Scientist: The surface this nanobody covers is mostly helical, with exposed leucines among charged side chains and a neighboring loop bearing methionine and arginine. It belongs to a DUF2513 domain-containing protein from Ligilactobacillus salivarius.

The target is: MTPENYFNLCNLLIKTINDFYIRDRDTLLLKIKNNDLIVTLSKEISPLMLEQQIDNILMDMINIGLINGSATSTKMRPIFTFRGLTSKGMEYISSINSNTIKNKMKKAIHDEGLPLTIPSLLKVLGKTIC

The starting nanobody is: QVQLQESGGGLVQAGGSLRLSCAAAGRSVSDFTMGWFRQAPGKEREFVGTMGRILGSLYYADSVKGRFIISRDNAKNTVYLQMNSLKPEDTAVYYCAADRRDYFDGLDADYWGQGTQVTVSS

Predicted structure:
Amino acid sequence: MTPENYFNLCNLLIKTINDFYIRDRDTLLLKIKNNDLIVTLSKEISPLMLEQQIDNILMDMINIGLINGSATSTKMRPIFTFRGLTSKGMEYISSINSNTIKNKMKKAIHDEGLPLTIPSLLKVLGKTIC
Amino acid sequence: QVQLQESGGGLVQAGGSLRLSCAAAGRSVSDFTMGWFRQAPGKEREFVGTMGRILGSLYYADSVKGRFIISRDNAKNTVYLQMNSLKPEDTAVYYCAADRRDYFDGLDADYWGQGTQVTVSS
């Protein structure tokens, strides 16, 4: 997955959870399954690999405190509960809703690369805002 | 409500291949996570693999991974199990199952077929 696609995927997930009051993983996946990015990534890396990447992003967003929720590990895949966004998550959404900030983030990601993690993404955002 | 009917079982030599079919009636197979299970004589029914309802993610038991392939034909409302490099230990009654959850690997699926016998001789 390219860093740009990772950035776009992260934004799709957190905005969908916020905008549609998504409460669990399966409802999230149902909402996004026909999105062009999801269709493209499913073909490029497989549905299973995409689901694993989505699960990793969601776990990171809960752990770093963007999403209010929980993740429970199981043998095959985690179980998620979402209870909306935190204040930090709402600030992230507000920042990337600015086309200026979003485009600066895309440029920084292109120029420097991005480890595919939420902490790295937030570091890029911090630099862009300043 | 969905009715499931397996077919395509039979006798095959070790190393051979066989394709099982699971035809659905009443509802579309795309509405369900579709799974395959098997039961050898004197053993409990065991998970073989699933195709997830939402994105079509494929999960396989370790014992069949790389040899068995699950596929779907929505026009025929049918799910397939392609079984390659068959071994005598693959001998079992194979069952198709359907559930609305996006993943299941237990015997608590909502809908079951009646099974088809697969016998692999050495």
């Amino acid at each position: 997955m390219t860093p740009e696609n990772y950035f776009n995927l992260c934004n799709l997930l957190i905005k969908t959870i916020n905008d549609f009051y998504i409460r669990d993983r399966d409802t999230l996946l149902l909402k996004i399954k026909n999105n062009d990015l999801i269709v493209t990534l499913s073909k490029e890396i497989s549905p299973l690999m995409l689901e694993q990447q989505i699960d990793n992003i969601l776990m990171d967003m809960i752990n770093i405190g963007l999403i209010n929720g929980s993740a429970t590990s199981t043998k095959m895949r985690p179980i998620f509960t979402f209870r909306g966004l935190t204040s930090k998550g709402m600030e992230y959404i507000s920042s990337i809703n600015s086309n200026t900030i979003k485009n600066k983030m895309k440029k920084a990601i292109h120029d420097e690369g991005l480890p595919l993690t939420i902490p790295s993404l937030l570091k890029v955002l911090g630099k862009t805002i300043c | 409500q969905v009715q499931l009917q397996e077919s395509g079982g039979g006798l095959v030599q070790a190393g051979g291949s066989l394709r099982l079919s699971c035809a659905a009636a009443g509802r579309s197979v795309s509405d369900f996570t579709m799974g395959w299970f098997r039961q050898a004589p004197g053993k409990e029914r065991e998970f073989v693999g699933t195709m997830g309802r939402i994105l079509g993610s494929l999960y396989y038991a370790d014992s069949v991974k790389g040899r068995f392939i699950i596929s779907r034909d929505n026009a025929k409302n049918t799910v397939y199990l392609q079984m390659n490099s068959l071994k005598p230990e693959d001998t079992a009654v194979y069952y198709c199952a359907a559930d609305r959850r996006d993943y299941f690997d237990g015997l608590d699926a909502d809908y079951w077929g009646q099974g088809t016998q697969v016998t692999v001789s050495s």

How do they meet?

Colleague: All structures here are predicted, and every binding outcome is computed from them, not measured. Numbering is sequential along each chain, with no antibody scheme. In the binder's CDR2 loop, Ile54 rests on target Asp26, Leu29 and Leu30, and Leu55 on target Lys33 and Glu51. Binder Ser57 hydrogen-bonds to that glutamate, and binder Tyr59 covers target Leu48 and Met76. In CDR3, Asp102 forms salt bridges with target Arg25 and Arg77, while Tyr103 meets target Met76.

Scientist: With that as the parent, what do R53Q, I54V and S57G do?

Colleague: Predicted affinity is much lower. The mutant has no reliable placement on the target. These CDR2 mutations remove an arginine that grazes target Leu30, shorten the isoleucine lying on the target's leucines, and delete the hydroxyl that bonds to target Glu51. Any of them could be responsible.

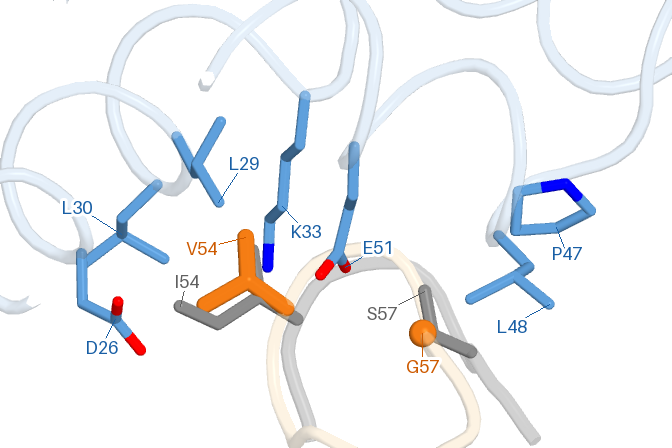
I54V and S57G are shown with target Leu29, Leu30 and Glu51, with old side chains gray, new ones orange and target residues blue. Throughout, dashed lines are the polar contacts of just the one model drawn; the discussion ignores those that don't recur across predictions.

Scientist: What about L58Y?

Colleague: It is predicted to be strongly deleterious. Leu58 in CDR2 only brushes target Leu48, yet tyrosine leaves no dependable complex. The contacts don't explain so large a loss.

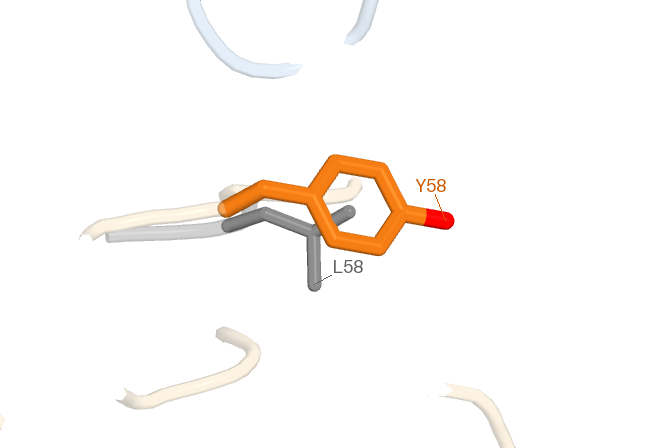
L58Y is laid onto the parent's pose, with no target residue close enough to draw.

Scientist: And I54V, G56L and Y59D together?

Colleague: Affinity is expected to fall sharply. The mutant's position becomes uncertain. It trims binder Ile54, adds bulk where glycine skims target Pro47, and puts a short acid in place of the ring covering target Leu48 and Met76. Their effects can't be separated.

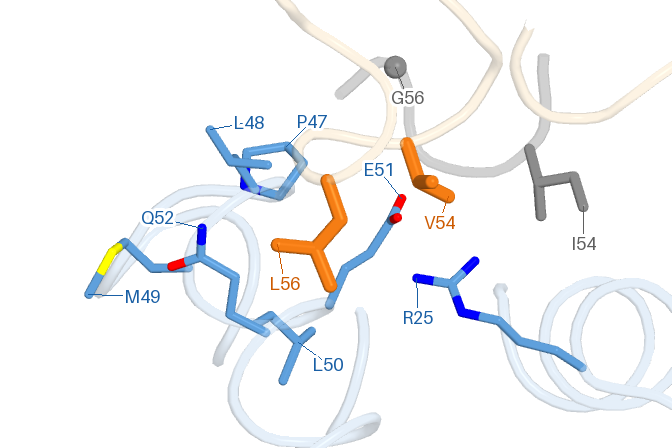
I54V and G56L are laid onto the parent's pose near target Pro47, Leu48 and Glu51.

Scientist: In CDR3, how do R100K, D102Y and Y103T fare?

Colleague: They are predicted to be highly deleterious. No convincing arrangement emerges. Binder Arg100 has no steady contact to lose, so I suspect the removal of binder Asp102's charge or of the ring against target Met76.

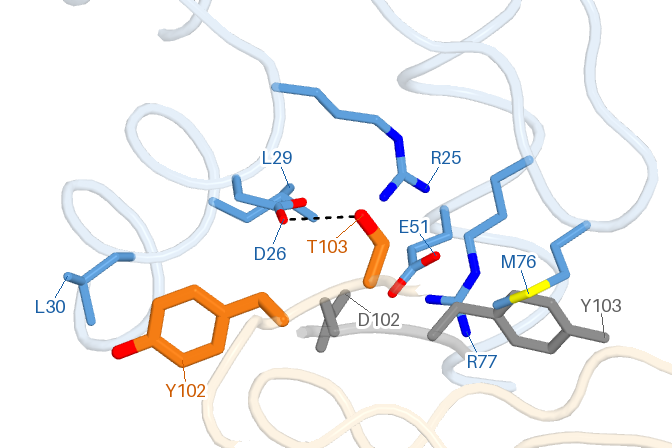
D102Y and Y103T appear with target Arg25, Met76 and Arg77.

Scientist: What does L55V do alone?

Colleague: Predicted affinity drops steeply. Binder Leu55 reaches target Lys33 and Glu51, whose side chains offer nonpolar stems beneath their charged tips. With valine, the complex is poorly defined, perhaps because the shorter side chain can't reach as far.

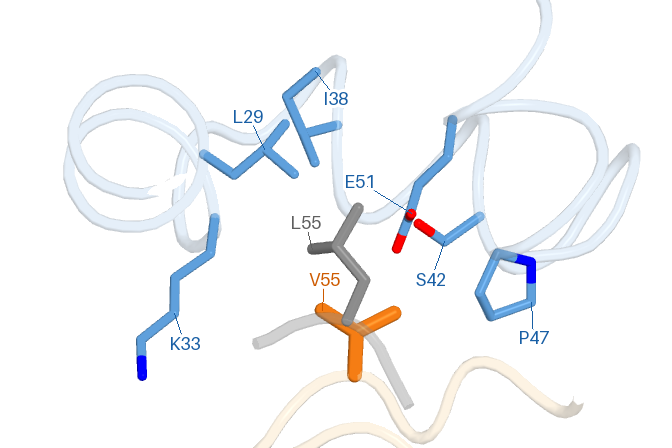
L55V is laid onto the parent's pose among target Leu29, Lys33, Ile38 and Glu51.

Scientist: And D102V?

Colleague: This mutation is predicted to be severely deleterious. Valine cannot pair with target Arg25 and Arg77, and the binder finds no clear seat. The aspartate also lies near the like charges of target Asp26 and Glu51, but its salt bridges apparently outweigh that repulsion.

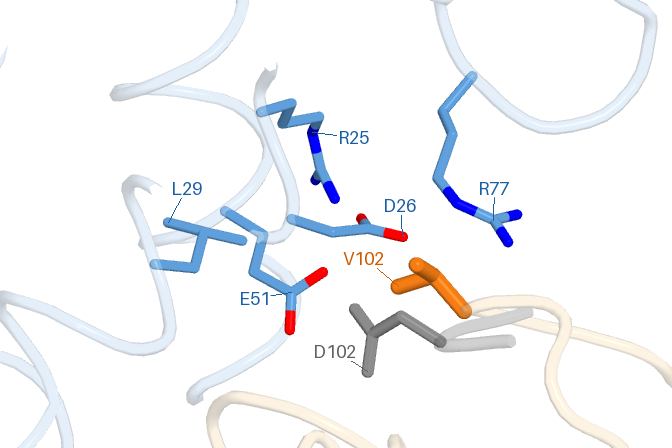
D102V is shown with target Arg25, Asp26, Glu51 and Arg77.

Scientist: What happens with G52Y, L55F and G106S?

Colleague: Predicted affinity is much higher, and this mutant becomes the parent. In CDR2, Tyr52 lies against target Arg77, where glycine had no steady contact. Binder Phe55 keeps target Lys33 and Glu51 and adds the target's Leu29, Ile38, Leu50 and Ile54, suggesting that the ring fills a hydrophobic recess. CDR3 position 106 makes no lasting contact either way.

Elsewhere, framework Phe47 meets target Met76 as binder Tyr103 leaves it. Target Asp26 gains a salt bridge with binder Arg53 and a backbone hydrogen bond with binder Asp102. This mutant alone can't assign credit to any one mutation.

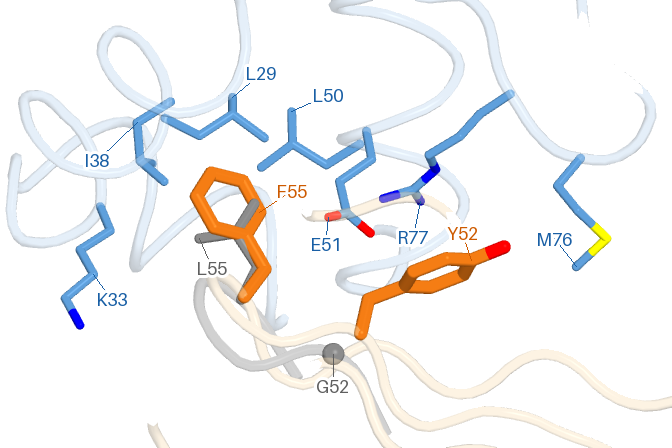
L55F and G52Y are shown with target Leu29, Lys33, Ile38 and Arg77.

Scientist: On that parent, what about Y52F, Y59I and R101L?

Colleague: The combination is predicted to be deleterious. Binder Phe52 keeps target Arg77 and adds target Met76, while binder Ile59 gives up that methionine and retains target Leu48. CDR3 position 101 still only grazes target Asp26, and binder Ile54 gains target Lys33. These exchanges reveal no obvious culprit.

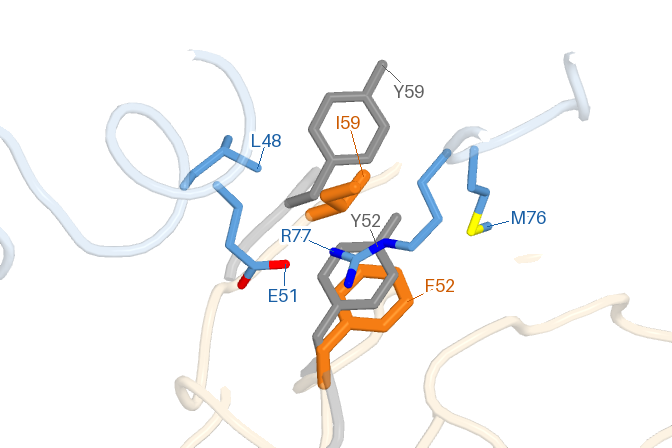
Y52F and Y59I appear beside target Leu48, Met76 and Arg77.

Scientist: What does the reversion Y52G show?

Colleague: Predicted affinity is lower. Binder position 52 loses target Arg77. Binder Phe47 also leaves target Met76, binder Asp102 loses its backbone bond with target Asp26, and binder Tyr103 trades target Ile79 for Met76. A new hydrogen bond from binder Ser57 to the backbone of target Pro47 evidently doesn't compensate. The tyrosine thus contributes in its own right, possibly by steadying nearby contacts too.

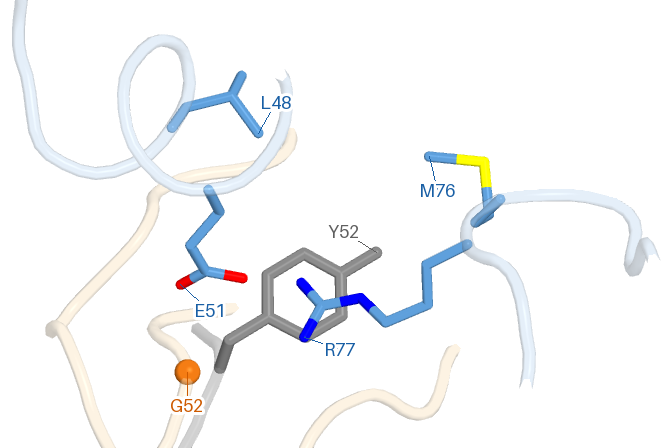
Y52G is shown with target Leu48, Glu51, Met76 and Arg77.

Scientist: How does L58V compare with the parent?

Colleague: It is predicted to be deleterious. Both side chains make only glancing contact with target Leu48. Since tyrosine also fares poorly here, leucine may help shape CDR2, though the contacts don't establish that.

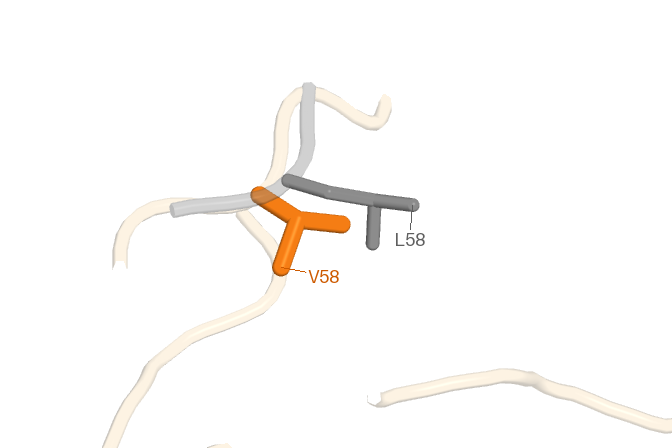
L58V is shown without target residues, as none is near enough to draw.

Scientist: And Y52V?

Colleague: That gives far lower predicted affinity. The ring against target Arg77 is gone, and the docking becomes unreliable. Glycine also lacks the ring but costs less, so valine's branching next to the backbone may be an added problem.

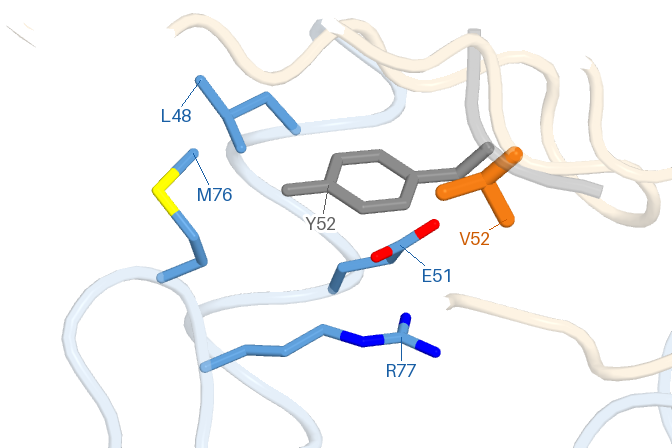
Y52V appears with target Leu48, Met76 and Arg77.

Scientist: What about D102Y by itself?

Colleague: It is predicted to be strongly deleterious. In this parent, binder Asp102 has salt bridges to target Arg25 and Arg77, plus backbone hydrogen bonds with target Asp26 and Arg77. Tyrosine, like valine earlier, yields no trustworthy complex, which points to a need for the negative charge.

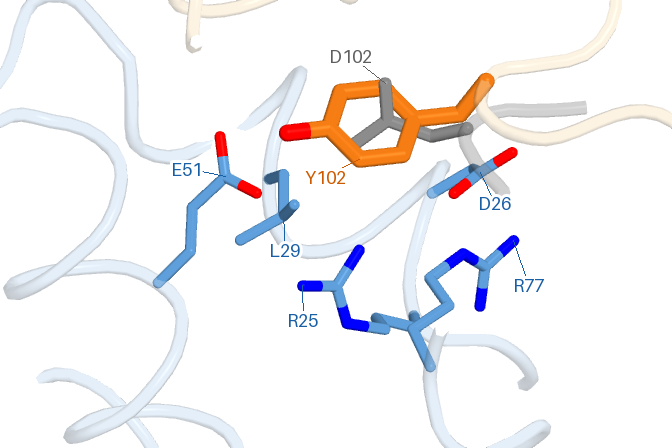
D102Y is shown among target Arg25, Asp26 and Arg77.

Scientist: Suppose Y52G, S57T and Y59E are combined?

Colleague: Predicted affinity falls a long way, and no settled binding mode remains. Removing binder Tyr52 is already costly. Threonine adds a methyl where binder Ser57 fits against target Pro47 and Leu48 and bonds to target Glu51, and glutamate replaces the ring over target Leu48 and Met76. Either could deepen the loss in this combination.

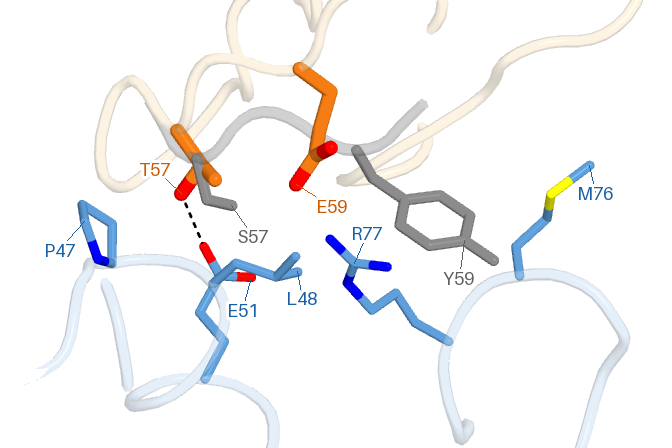
S57T and Y59E appear with target Pro47, Leu48, Glu51 and Met76.

Scientist: And Y59E alone?

Colleague: It is predicted to be beneficial, and is carried into the new parent. Binder Glu59 keeps target Leu48, presumably through its methylene groups, but releases target Met76. Binder Tyr52 now reaches both of those residues. The glutamate forms no salt bridge, so the gain may come from letting that tyrosine settle differently. A losing combination can therefore hide a useful mutation.

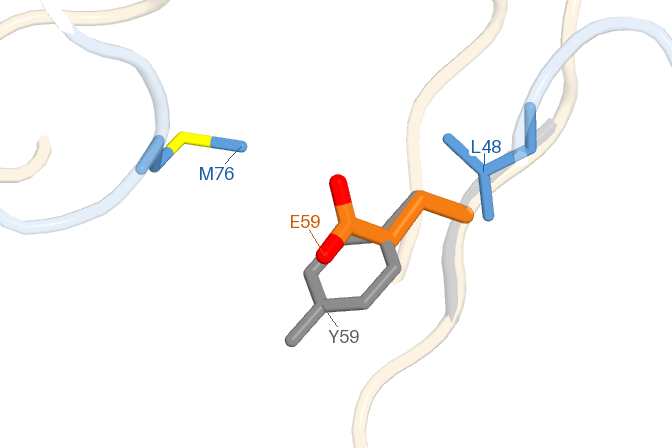
Y59E is shown beside target Leu48 and Met76.

Scientist: From there, what do T50V, Y52A and D102Y do?

Colleague: They lower predicted affinity greatly, leaving the binder's placement unresolved. Binder Thr50 only skims target Met76. The other mutations remove the ring against target Leu48, Met76 and Arg77 and the acid paired with the target's arginines. Earlier single mutants make those the likelier causes.

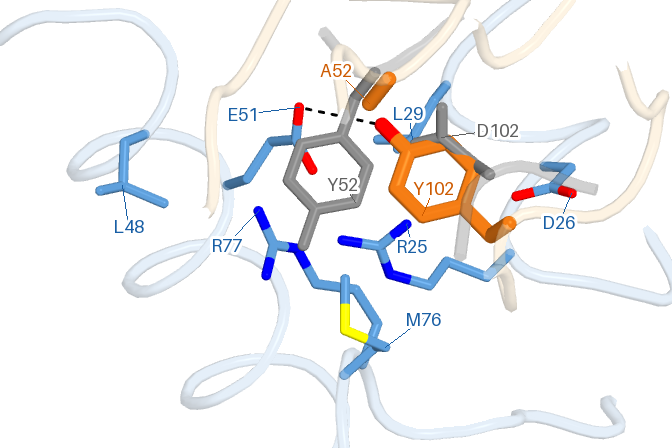
D102Y and Y52A appear with target Arg25, Leu48, Met76 and Arg77.

Scientist: What is the effect of F104I?

Colleague: Predicted affinity is higher, making this the parent. In CDR3, Phe104 rests on target Met76, whereas isoleucine hardly reaches it. Neighboring binder Tyr103 now lies against target Met76 and Thr74 and hydrogen-bonds to the threonine. Binder Tyr52 loses target Met76, and binder Phe55 loses target Leu50. The smaller side chain plausibly gives its neighbor room to fit the target's loop.

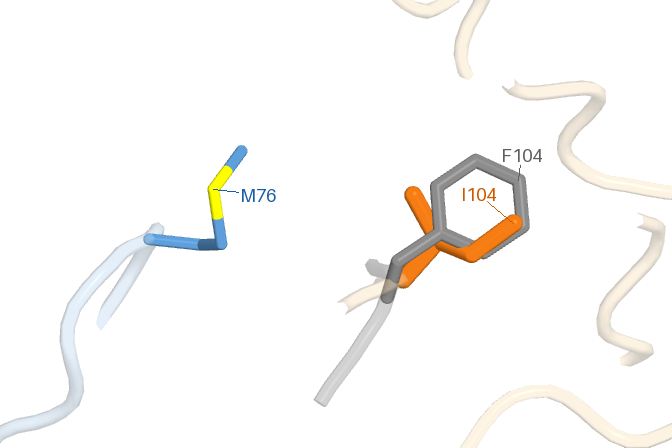
F104I is shown next to target Met76.

Scientist: How about E59H, Y103E and D105I?

Colleague: That set is predicted to be highly deleterious. Binder His59 still meets target Leu48, and binder position 105 still just brushes target Met76. Binder Glu103 keeps target Ile79 but loses the tyrosine's contacts with target Thr74, Met76 and Arg77, and brings negative charge near target Asp26. That seems the likeliest cause, though it isn't isolated. Binder Tyr52 also leaves target Leu48. Gains between binder Arg53 and target Asp26, and between binder Phe55 and the target's Leu50 and Ile54, don't make up the difference.

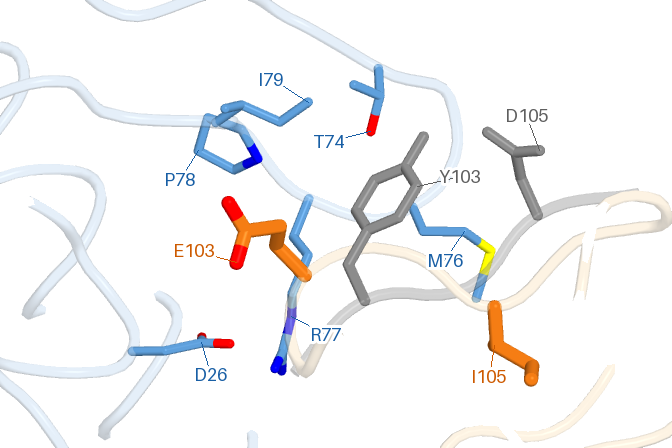
Y103E and D105I appear with target Asp26, Thr74, Met76 and Ile79.

Scientist: Which design is best overall?

Colleague: The one carrying G52Y, L55F, Y59E, F104I and G106S. Its predicted affinity is much higher than the starting nanobody's, and its interface is modelled with confidence.

Its sequence is: QVQLQESGGGLVQAGGSLRLSCAAAGRSVSDFTMGWFRQAPGKEREFVGTMYRIFGSLEYADSVKGRFIISRDNAKNTVYLQMNSLKPEDTAVYYCAADRRDYIDSLDADYWGQGTQVTVSS

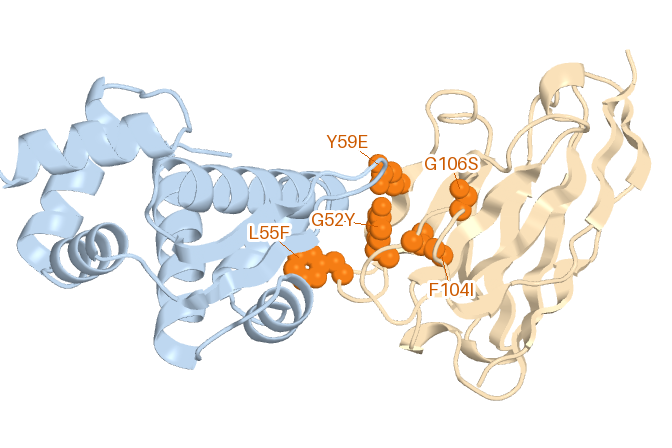
The whole final complex is shown with the target pale blue, the binder pale orange and the side chains that differ from the start as orange spheres.

Scientist: So what does this target want from a binder?

Colleague: On the helices, the predictions favor nonpolar side chains: binder Ile54 against target Leu29 and Leu30, and binder Phe55 reaching target Leu29, Lys33 and Ile38, although neither choice is tested alone. Binder Ser57 supplies a small hydroxyl for target Glu51, and glutamate is preferred to tyrosine at binder position 59, beside target Leu48.

Around the target's arginines and loop, they favor an acid flanked by aromatic rings. Binder Asp102 pairs with target Arg25 and Arg77, binder Tyr52 lies on target Leu48 and Arg77, and binder Tyr103 spans target Thr74, Met76, Arg77 and Ile79, with isoleucine preferred to phenylalanine next door at 104. Framework Phe47 adds cover for target Met76.

They disfavor neutralizing binder Asp102 with valine or tyrosine, removing the ring at binder position 52, shortening 55 to valine, and exchanging binder Leu58 for tyrosine or valine. With less certainty, they also argue against an acid at binder position 103, close to target Asp26.